# Reshaping a nanobody against crystal protein ET79

Our target is crystal protein ET79 from Azospirillum ramasamyi, or possibly one domain of it.

Here is its sequence: MLMSFIFCFKLKSLIAQRRNEMASRSTLIKFQNETSVTLTLNYVTLQHGIWTDNMYPPQTIPPGGNASFQAESNGFMTGDQGTVQYLAGSEGIVELDFDNPFSGGNSYGGSAPKNYHLNWSGGGGNNATVVFTLTPASA

And here is our starting nanobody: QVQLQESGGGLVQAGGSLRLSCVASGRTDGVYGDVWFRQAPGKERKFVAAIQGLRTEYAESVKGRFTISRDNAKNTVHLQMNSLKPEDTAVYYCHSKDAYTGKEYWGKGTQVTVSS

Predicted starting complex, target first:
Amino acid sequence: MLMSFIFCFKLKSLIAQRRNEMASRSTLIKFQNETSVTLTLNYVTLQHGIWTDNMYPPQTIPPGGNASFQAESNGFMTGDQGTVQYLAGSEGIVELDFDNPFSGGNSYGGSAPKNYHLNWSGGGGNNATVVFTLTPASA
Amino acid sequence: QVQLQESGGGLVQAGGSLRLSCVASGRTDGVYGDVWFRQAPGKERKFVAAIQGLRTEYAESVKGRFTISRDNAKNTVHLQMNSLKPEDTAVYYCHSKDAYTGKEYWGKGTQVTVSS
């Protein structure tokens, strides 16, 4: 009985500690829409991890706007990895790819329709911040 | 509570068409991935088609014959099945996954029978 009670208390304490600290892996994605079109969420998947509560990819990002969303590891010896796609008006799909593995280096990727460029920077470390920027292909 | 309800199944001759519908109720705001599966008696449930946003995917055996679509105003996913073959005979299940939380939901299924 005493051992079961102590175990329950430690489990509750570990859950509270996890909520108060960053997960062992997290990827904060900042996405800047430096275009004249509204971005509309098309597809979202996580191969690993979960979205941080209240930090989901938004349904829309207005012209000139930006968004922040975060994925995090959800278990022992896990990372976060996923894909987020937005429609750039009627001109095609913008894809953001991220992988913050438990072991090894972080990696990022993406694509954009022909009239746009997608670039990214940062994203190092276990609790990474990566900035994706969508711009028109020509000024 | 999210609930999925399929309709549109029935008996049809080979070469014919059916349109399946899956109506979702109790869904909160979010992004959902919707999938049609099918299961013949004594077989495993197999992927047929999926939709999330404008992205669609099809099993090779149904490409060119089946079309998945979504009517967001009615919270309904459709499967248009053309050029039906006896091997398409199965119970067809609607499946939905909340892309934010990963929570999954299943319908009860609708029987499709294709006679030769």

The site spans the target's strand residues T40 through V44, Q85 and L87, plus loop residues W51 and Y56 through Q59. Every structure and binding verdict we discuss comes from computation, with no experiment behind it.

Swaps are always in the nanobody, numbered sequentially along its chain. At the outset, V31 in CDR1 rests on target L41. In CDR2, Q52 and R55 lie against target Y43, Q52 hydrogen-bonds to the target's V44 backbone, and L54 touches target L87 while its backbone bonds to target N42. In CDR3, Y100 meets target L41, Y56 and P57, and bonds to the P57 backbone. This design is the current lead as we begin.

## 1. R55S+T101S

With R55S+T101S, predicted affinity falls. Serine 55 still touches target Y43, but offers its ring much less surface than arginine did. In CDR3, position 101 loses its faint contact with target Y56. Either trimming could be responsible, and we keep neither.

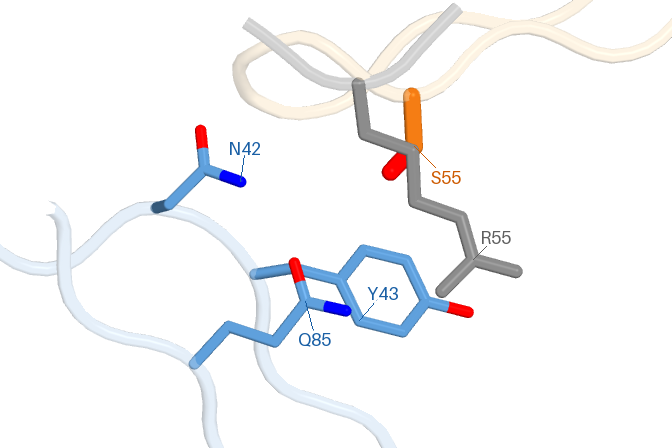
R55S near target N42, Y43 and Q85, with the old side chain gray, the new one orange and target residues blue. The close-ups each come from a single predicted structure, whose polar contacts are dashed; the discussion ignores those that don't recur across predictions.

## 2. G53M+R55W

For G53M+R55W, predicted binding is stronger. G53 only grazed target N42, whereas methionine reaches L41, N42 and Q59. Tryptophan keeps the contact with target Y43, adds packing on N42 and bonds to N42 through its backbone. Nearby, V31 gains target Q59, while L54 loses its N42 bond and Y100 leaves L41. The larger side chains probably cover more of the strand, and both enter the current lead.

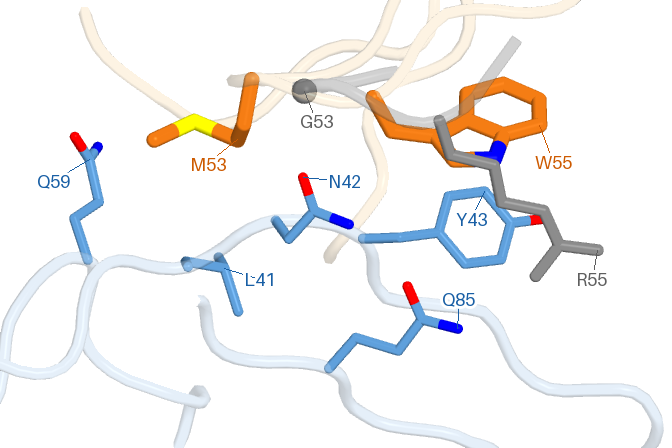
G53M and R55W beside target L41, N42, Y43, Q59 and Q85.

## 3. Q52K+L54M

Q52K+L54M scores far below the current lead. Q52 was lying on target Y43 and bonding to the V44 backbone, with L54 against target L87. Now the complex cannot be placed reliably, so there are no new contacts to read. A charged lysine may be a poor substitute for glutamine's neutral amide, though methionine could also contribute.

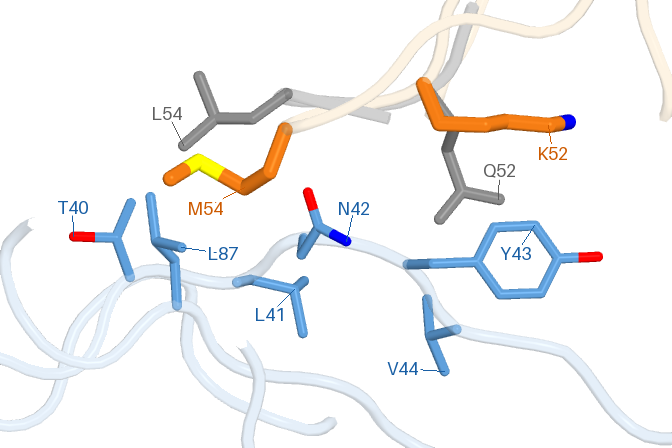
Q52K and L54M laid onto the earlier pose, with target T40 through V44 and L87.

## 4. G30P+Q52I

Predicted affinity falls sharply with G30P+Q52I, and no dependable binding arrangement emerges. Isoleucine cannot make the side-chain hydrogen bond that Q52 offered the target's V44 backbone. Proline, replacing a glycine that brushed target Q59, also restricts CDR1. Both are plausible costs, and we discard the pair.

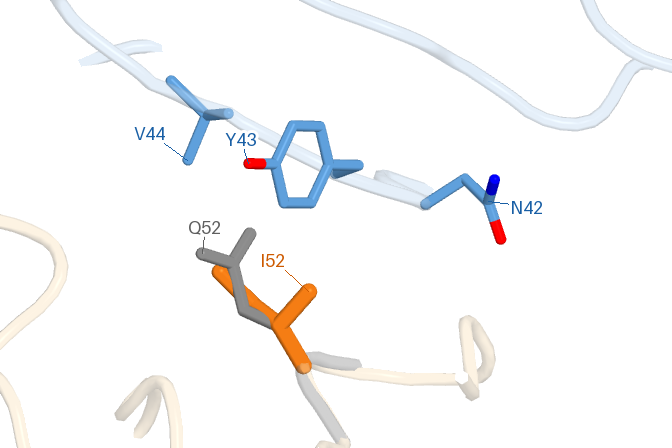
Q52I superimposed on the earlier pose, near target N42, Y43 and V44.

## 5. V31Y+L54S

With V31Y+L54S, predicted affinity rises. Valine touched target L41 and Q59; tyrosine keeps both, reaches V44 and hydrogen-bonds to the backbone of L41 and N42. Serine 54 gives up target L87 but bonds to N42 through both backbone and side chain.

Around them, G30's backbone bonds to target Q59, A99 meets V44 and Y100 regains L41, although W55 stops packing on N42. The added polar links along the strand likely help. Both swaps join the current lead.

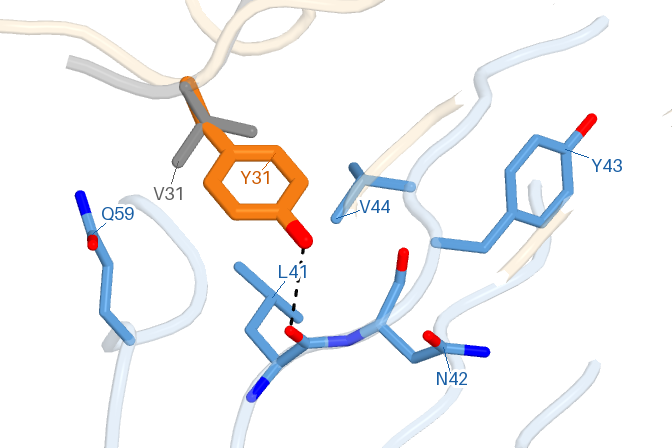
V31Y among target L41, N42, Y43, V44 and Q59.

## 6. W55I

For W55I, predicted binding is much weaker, and the placement becomes uncertain. Tryptophan lay against target Y43, with its backbone bonded to N42. This lone swap tells us that being hydrophobic is not enough here. Compact, branched isoleucine probably cannot cover the tyrosine as a broad ring does.

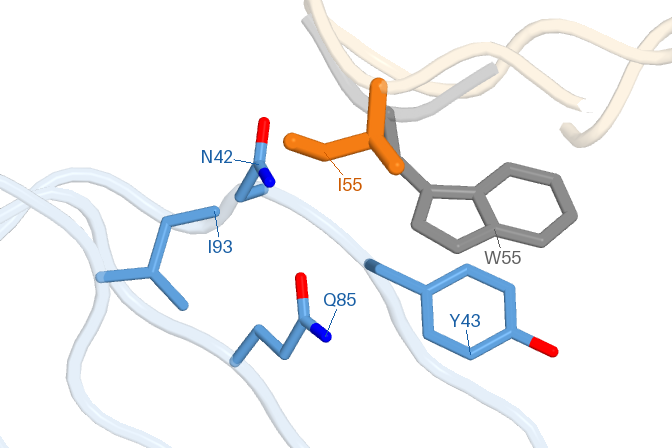
W55I overlaid on the earlier pose, with target N42, Y43, Q85 and I93.

## 7. Y31S+T101N

Y31S+T101N scores well below the current lead, with no trustworthy model of the complex. Serine retains a hydroxyl, but presumably cannot carry it to the target's L41 and N42 backbone or replace the ring's packing. T101 only skimmed target Y56, so position 31 is the likelier cause.

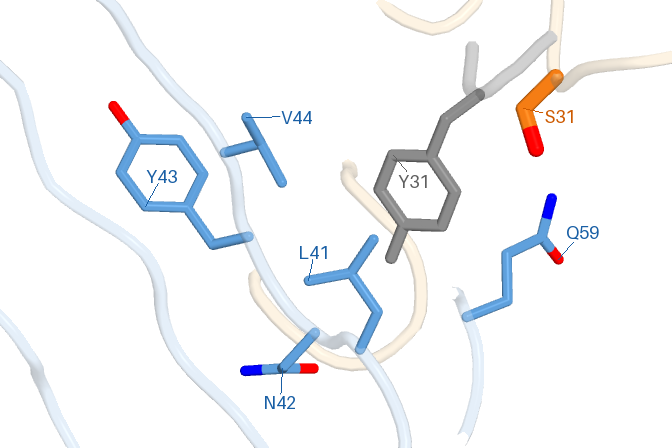
Y31S placed on the earlier pose, beside target L41 through V44 and Q59.

## 8. Y100I

Predicted affinity drops steeply with Y100I alone. Tyrosine was nestled against target L41, Y56 and P57 and bonded to the P57 backbone; with isoleucine, the binding geometry is unresolved. Aromatic rings sit well against proline and tyrosine, and this swap removes ring and hydroxyl together, so either may matter.

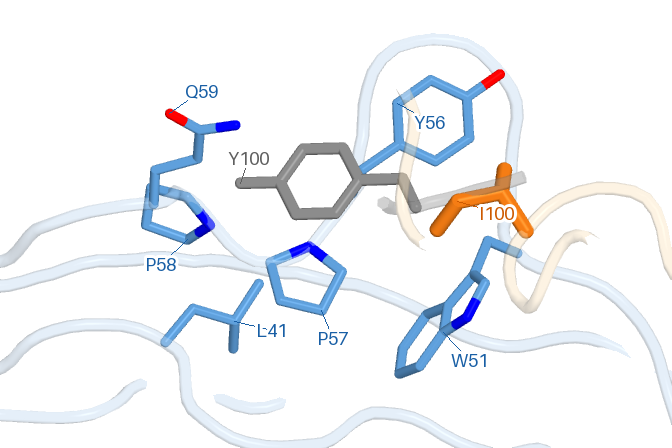
Y100I with target L41, W51 and Y56 through Q59.

## 9. S54E+A99G

S54E+A99G makes predicted binding far weaker, leaving no reliable fit. Glutamate puts a longer, charged group where serine bonded to target N42. Glycine removes the methyl that touched target V44 and may loosen CDR3. We cannot separate the two effects.

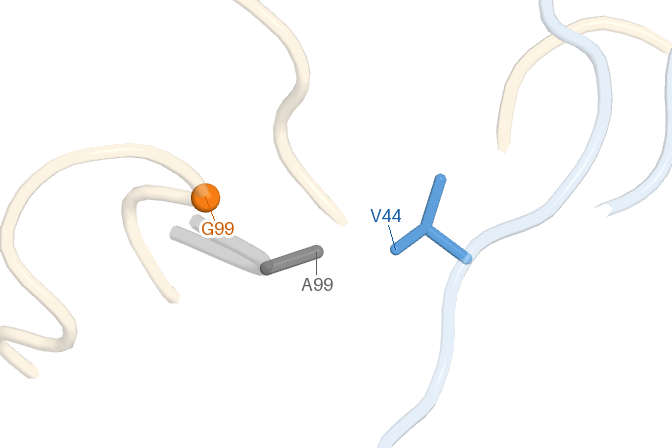
A99G laid onto the earlier pose, next to target V44.

## 10. Y31E+T101P

With Y31E+T101P, predicted affinity falls a long way, and the nanobody finds no convincing position. Glutamate trades the ring that lay on target L41, V44 and Q59 for a charge, which likely suits this partly greasy patch poorly. Proline at 101, formerly just within reach of target Y56, could also distort CDR3.

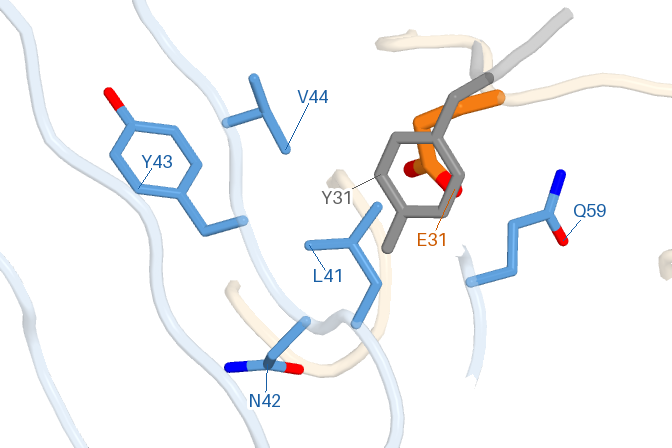
Y31E superimposed on the earlier pose, among target L41 through V44 and Q59.

## 11. W55R+K103R

W55R+K103R scores far below the current lead, and its contacts cannot be assigned reliably. K103 had no lasting contact with the target, so suspicion falls on losing tryptophan against target Y43. Yet arginine touched Y43 in our starting design. Perhaps the remodeled CDR2 now depends on the larger ring.

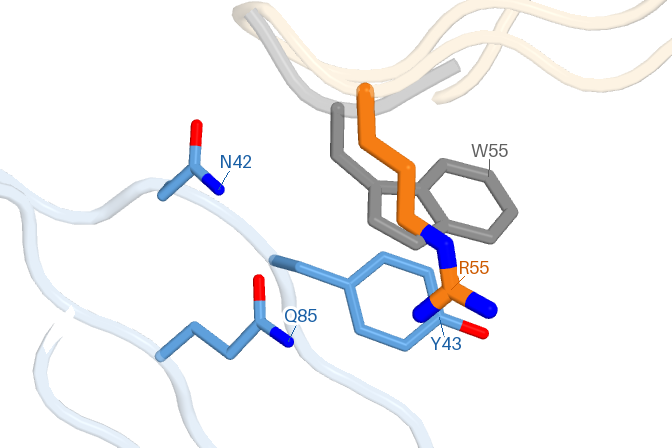
W55R near target N42, Y43 and Q85.

## 12. Y31E+Y100I

Predicted binding is much weaker for Y31E+Y100I, with no credible arrangement of the partners. Both tyrosines touched target L41 and bonded to the target's backbone. Since Y100I was already very costly alone, we learn little about glutamate's own effect.

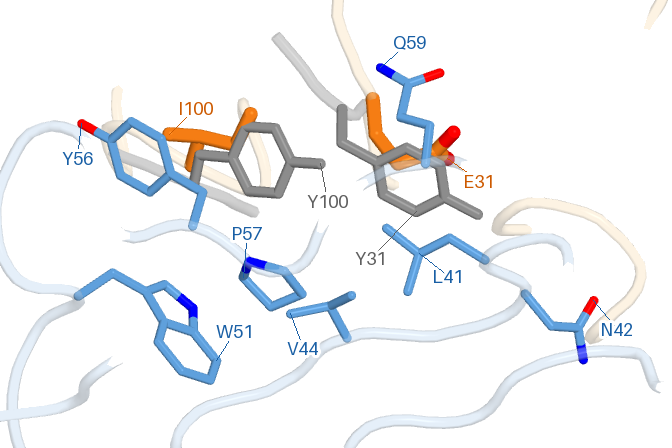
Y31E and Y100I overlaid on the earlier pose, with target L41, N42, V44, W51, Y56, P57 and Q59.

## 13. Q52M+W55R

Q52M+W55R brings a large fall in predicted affinity, and the interface is left undefined. Both original residues leaned on target Y43. Methionine roughly matches glutamine's length but lacks the amide that bonded to the target's V44 backbone. With tryptophan gone too, the blame remains unassigned.

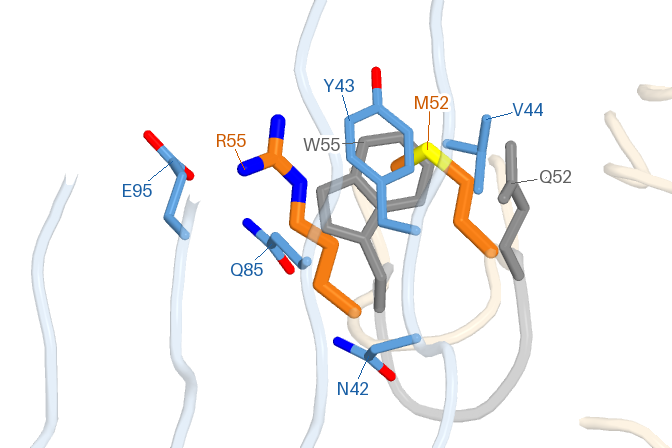
Q52M and W55R placed on the earlier pose, near target N42, Y43, V44, Q85 and E95.

## 14. S54G

For S54G, predicted binding is far weaker, and no reliable complex forms in the model. Serine bonded to target N42 through both its hydroxyl and its backbone. But remember that leucine served here earlier without a hydroxyl. Glycine may therefore hurt by leaving no side chain at all and making CDR2 too flexible.

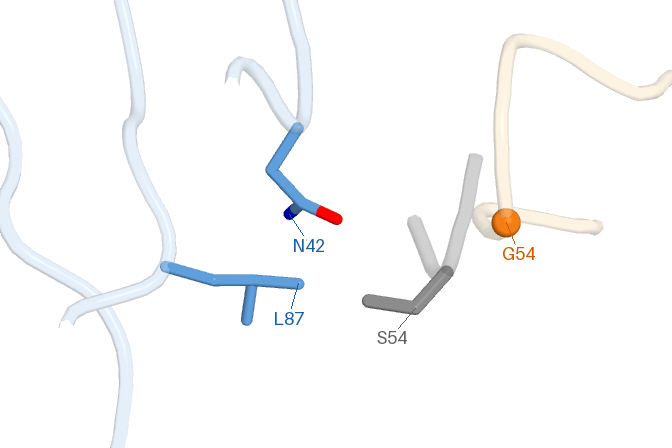
S54G beside target N42 and L87.

## 15. G30S

G30S scores above the current lead. Position 30 keeps its backbone hydrogen bond to target Q59, and the neighboring D29 adds one from its own backbone. Serine's side chain makes no new contact, so the benefit may come from steadying CDR1 in a shape that faces Q59. We carry this swap forward.

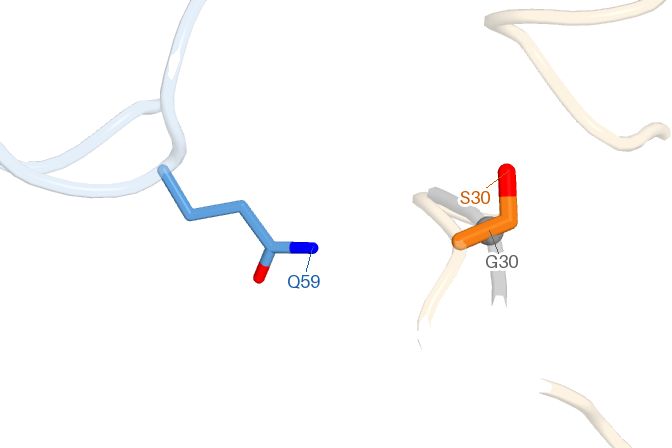
G30S next to target Q59.

## 16. S54T+T101I

Predicted affinity rises with S54T+T101I. Threonine preserves serine's hydrogen bonds to target N42 and, with its extra methyl, recovers the L87 contact that leucine once made. Isoleucine 101 settles against target Y56, which threonine only brushed. Each adds nonpolar contact, so either could explain the gain, and both pass into the current lead.

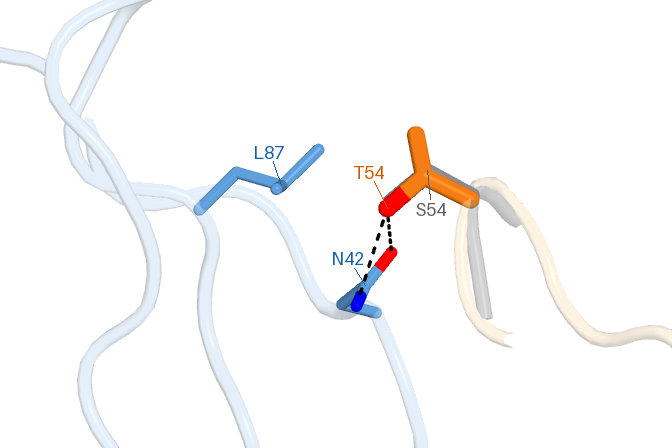
S54T with target N42 and L87.

## 17. Q52V+W55F

With Q52V+W55F, predicted binding is much weaker, and the placement is unreliable. Both side chains that lay on target Y43 shrink, and valine cannot reproduce glutamine's bond to the target's V44 backbone. Phenylalanine is still aromatic, but this pairing cannot tell us whether it would suffice alone.

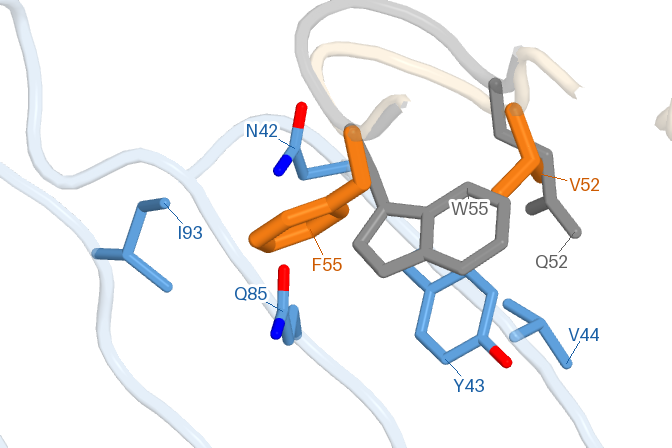
Q52V and W55F laid onto the earlier pose, with target N42, Y43, V44, Q85 and I93.

## 18. S30N+Y100F

S30N+Y100F scores far below the current lead. Phenylalanine stays on target Y56 and P57 and picks up V44 and W51, but loses L41 and the bond to the P57 backbone. Asparagine 30 no longer holds target Q59, D29 loses its bond there, and Y31 leaves target V44. The new packing apparently cannot offset those losses, though we cannot say which swap costs more.

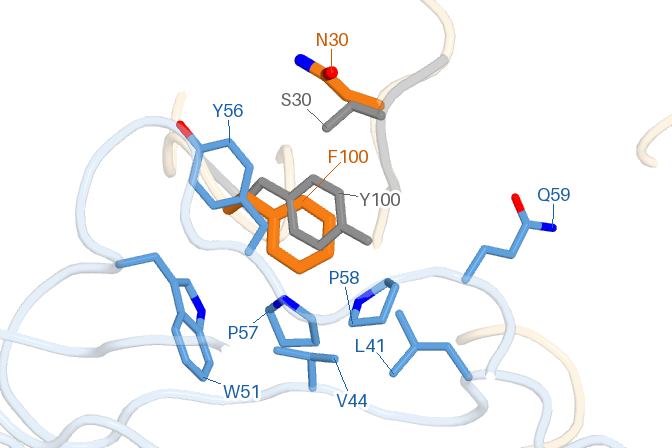
S30N and Y100F among target L41, V44, W51 and Y56 through Q59.

## What this target wants

The best design is design 16, carrying G30S+V31Y+G53M+L54T+R55W+T101I. Its predicted binding is far stronger than the start's, and its interface is modelled with confidence.

Here is its sequence: QVQLQESGGGLVQAGGSLRLSCVASGRTDSYYGDVWFRQAPGKERKFVAAIQMTWTEYAESVKGRFTISRDNAKNTVHLQMNSLKPEDTAVYYCHSKDAYIGKEYWGKGTQVTVSS

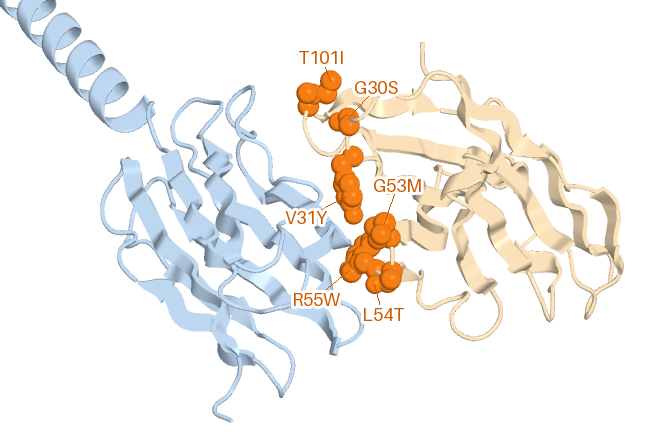
The final complex, with the target pale blue, the nanobody pale orange and side chains that differ from the start as orange spheres.

The predictions favor a binder that combines packing with hydrogen bonds to the target's exposed backbone. Tyrosines at 31 and 100 do both: they share target L41, with Y31 bonding to the L41 and N42 backbone and Y100 to that of P57. Q52 similarly lies on target Y43 and bonds to V44. Every design replacing it fares much worse in prediction, although each includes another swap.

Around these, the models favor a broad tryptophan at 55 against target Y43, and a small polar residue at 54, with threonine reaching both N42 and L87. Serine at 30 seems to help the CDR1 backbone engage target Q59. Nonpolar M53, A99 and I101 cover target N42, V44 and Y56 respectively, though none is tested alone.

The clearest things to avoid, each isolated by a single swap, are isoleucine at 55 or 100 and glycine at 54. Paired swaps also caution against charges at 31, 52 or 54 and prolines at 30 or 101. Above all, the predictions favor adding nonpolar contact while preserving the hydrogen bonds to the target's strand and loop.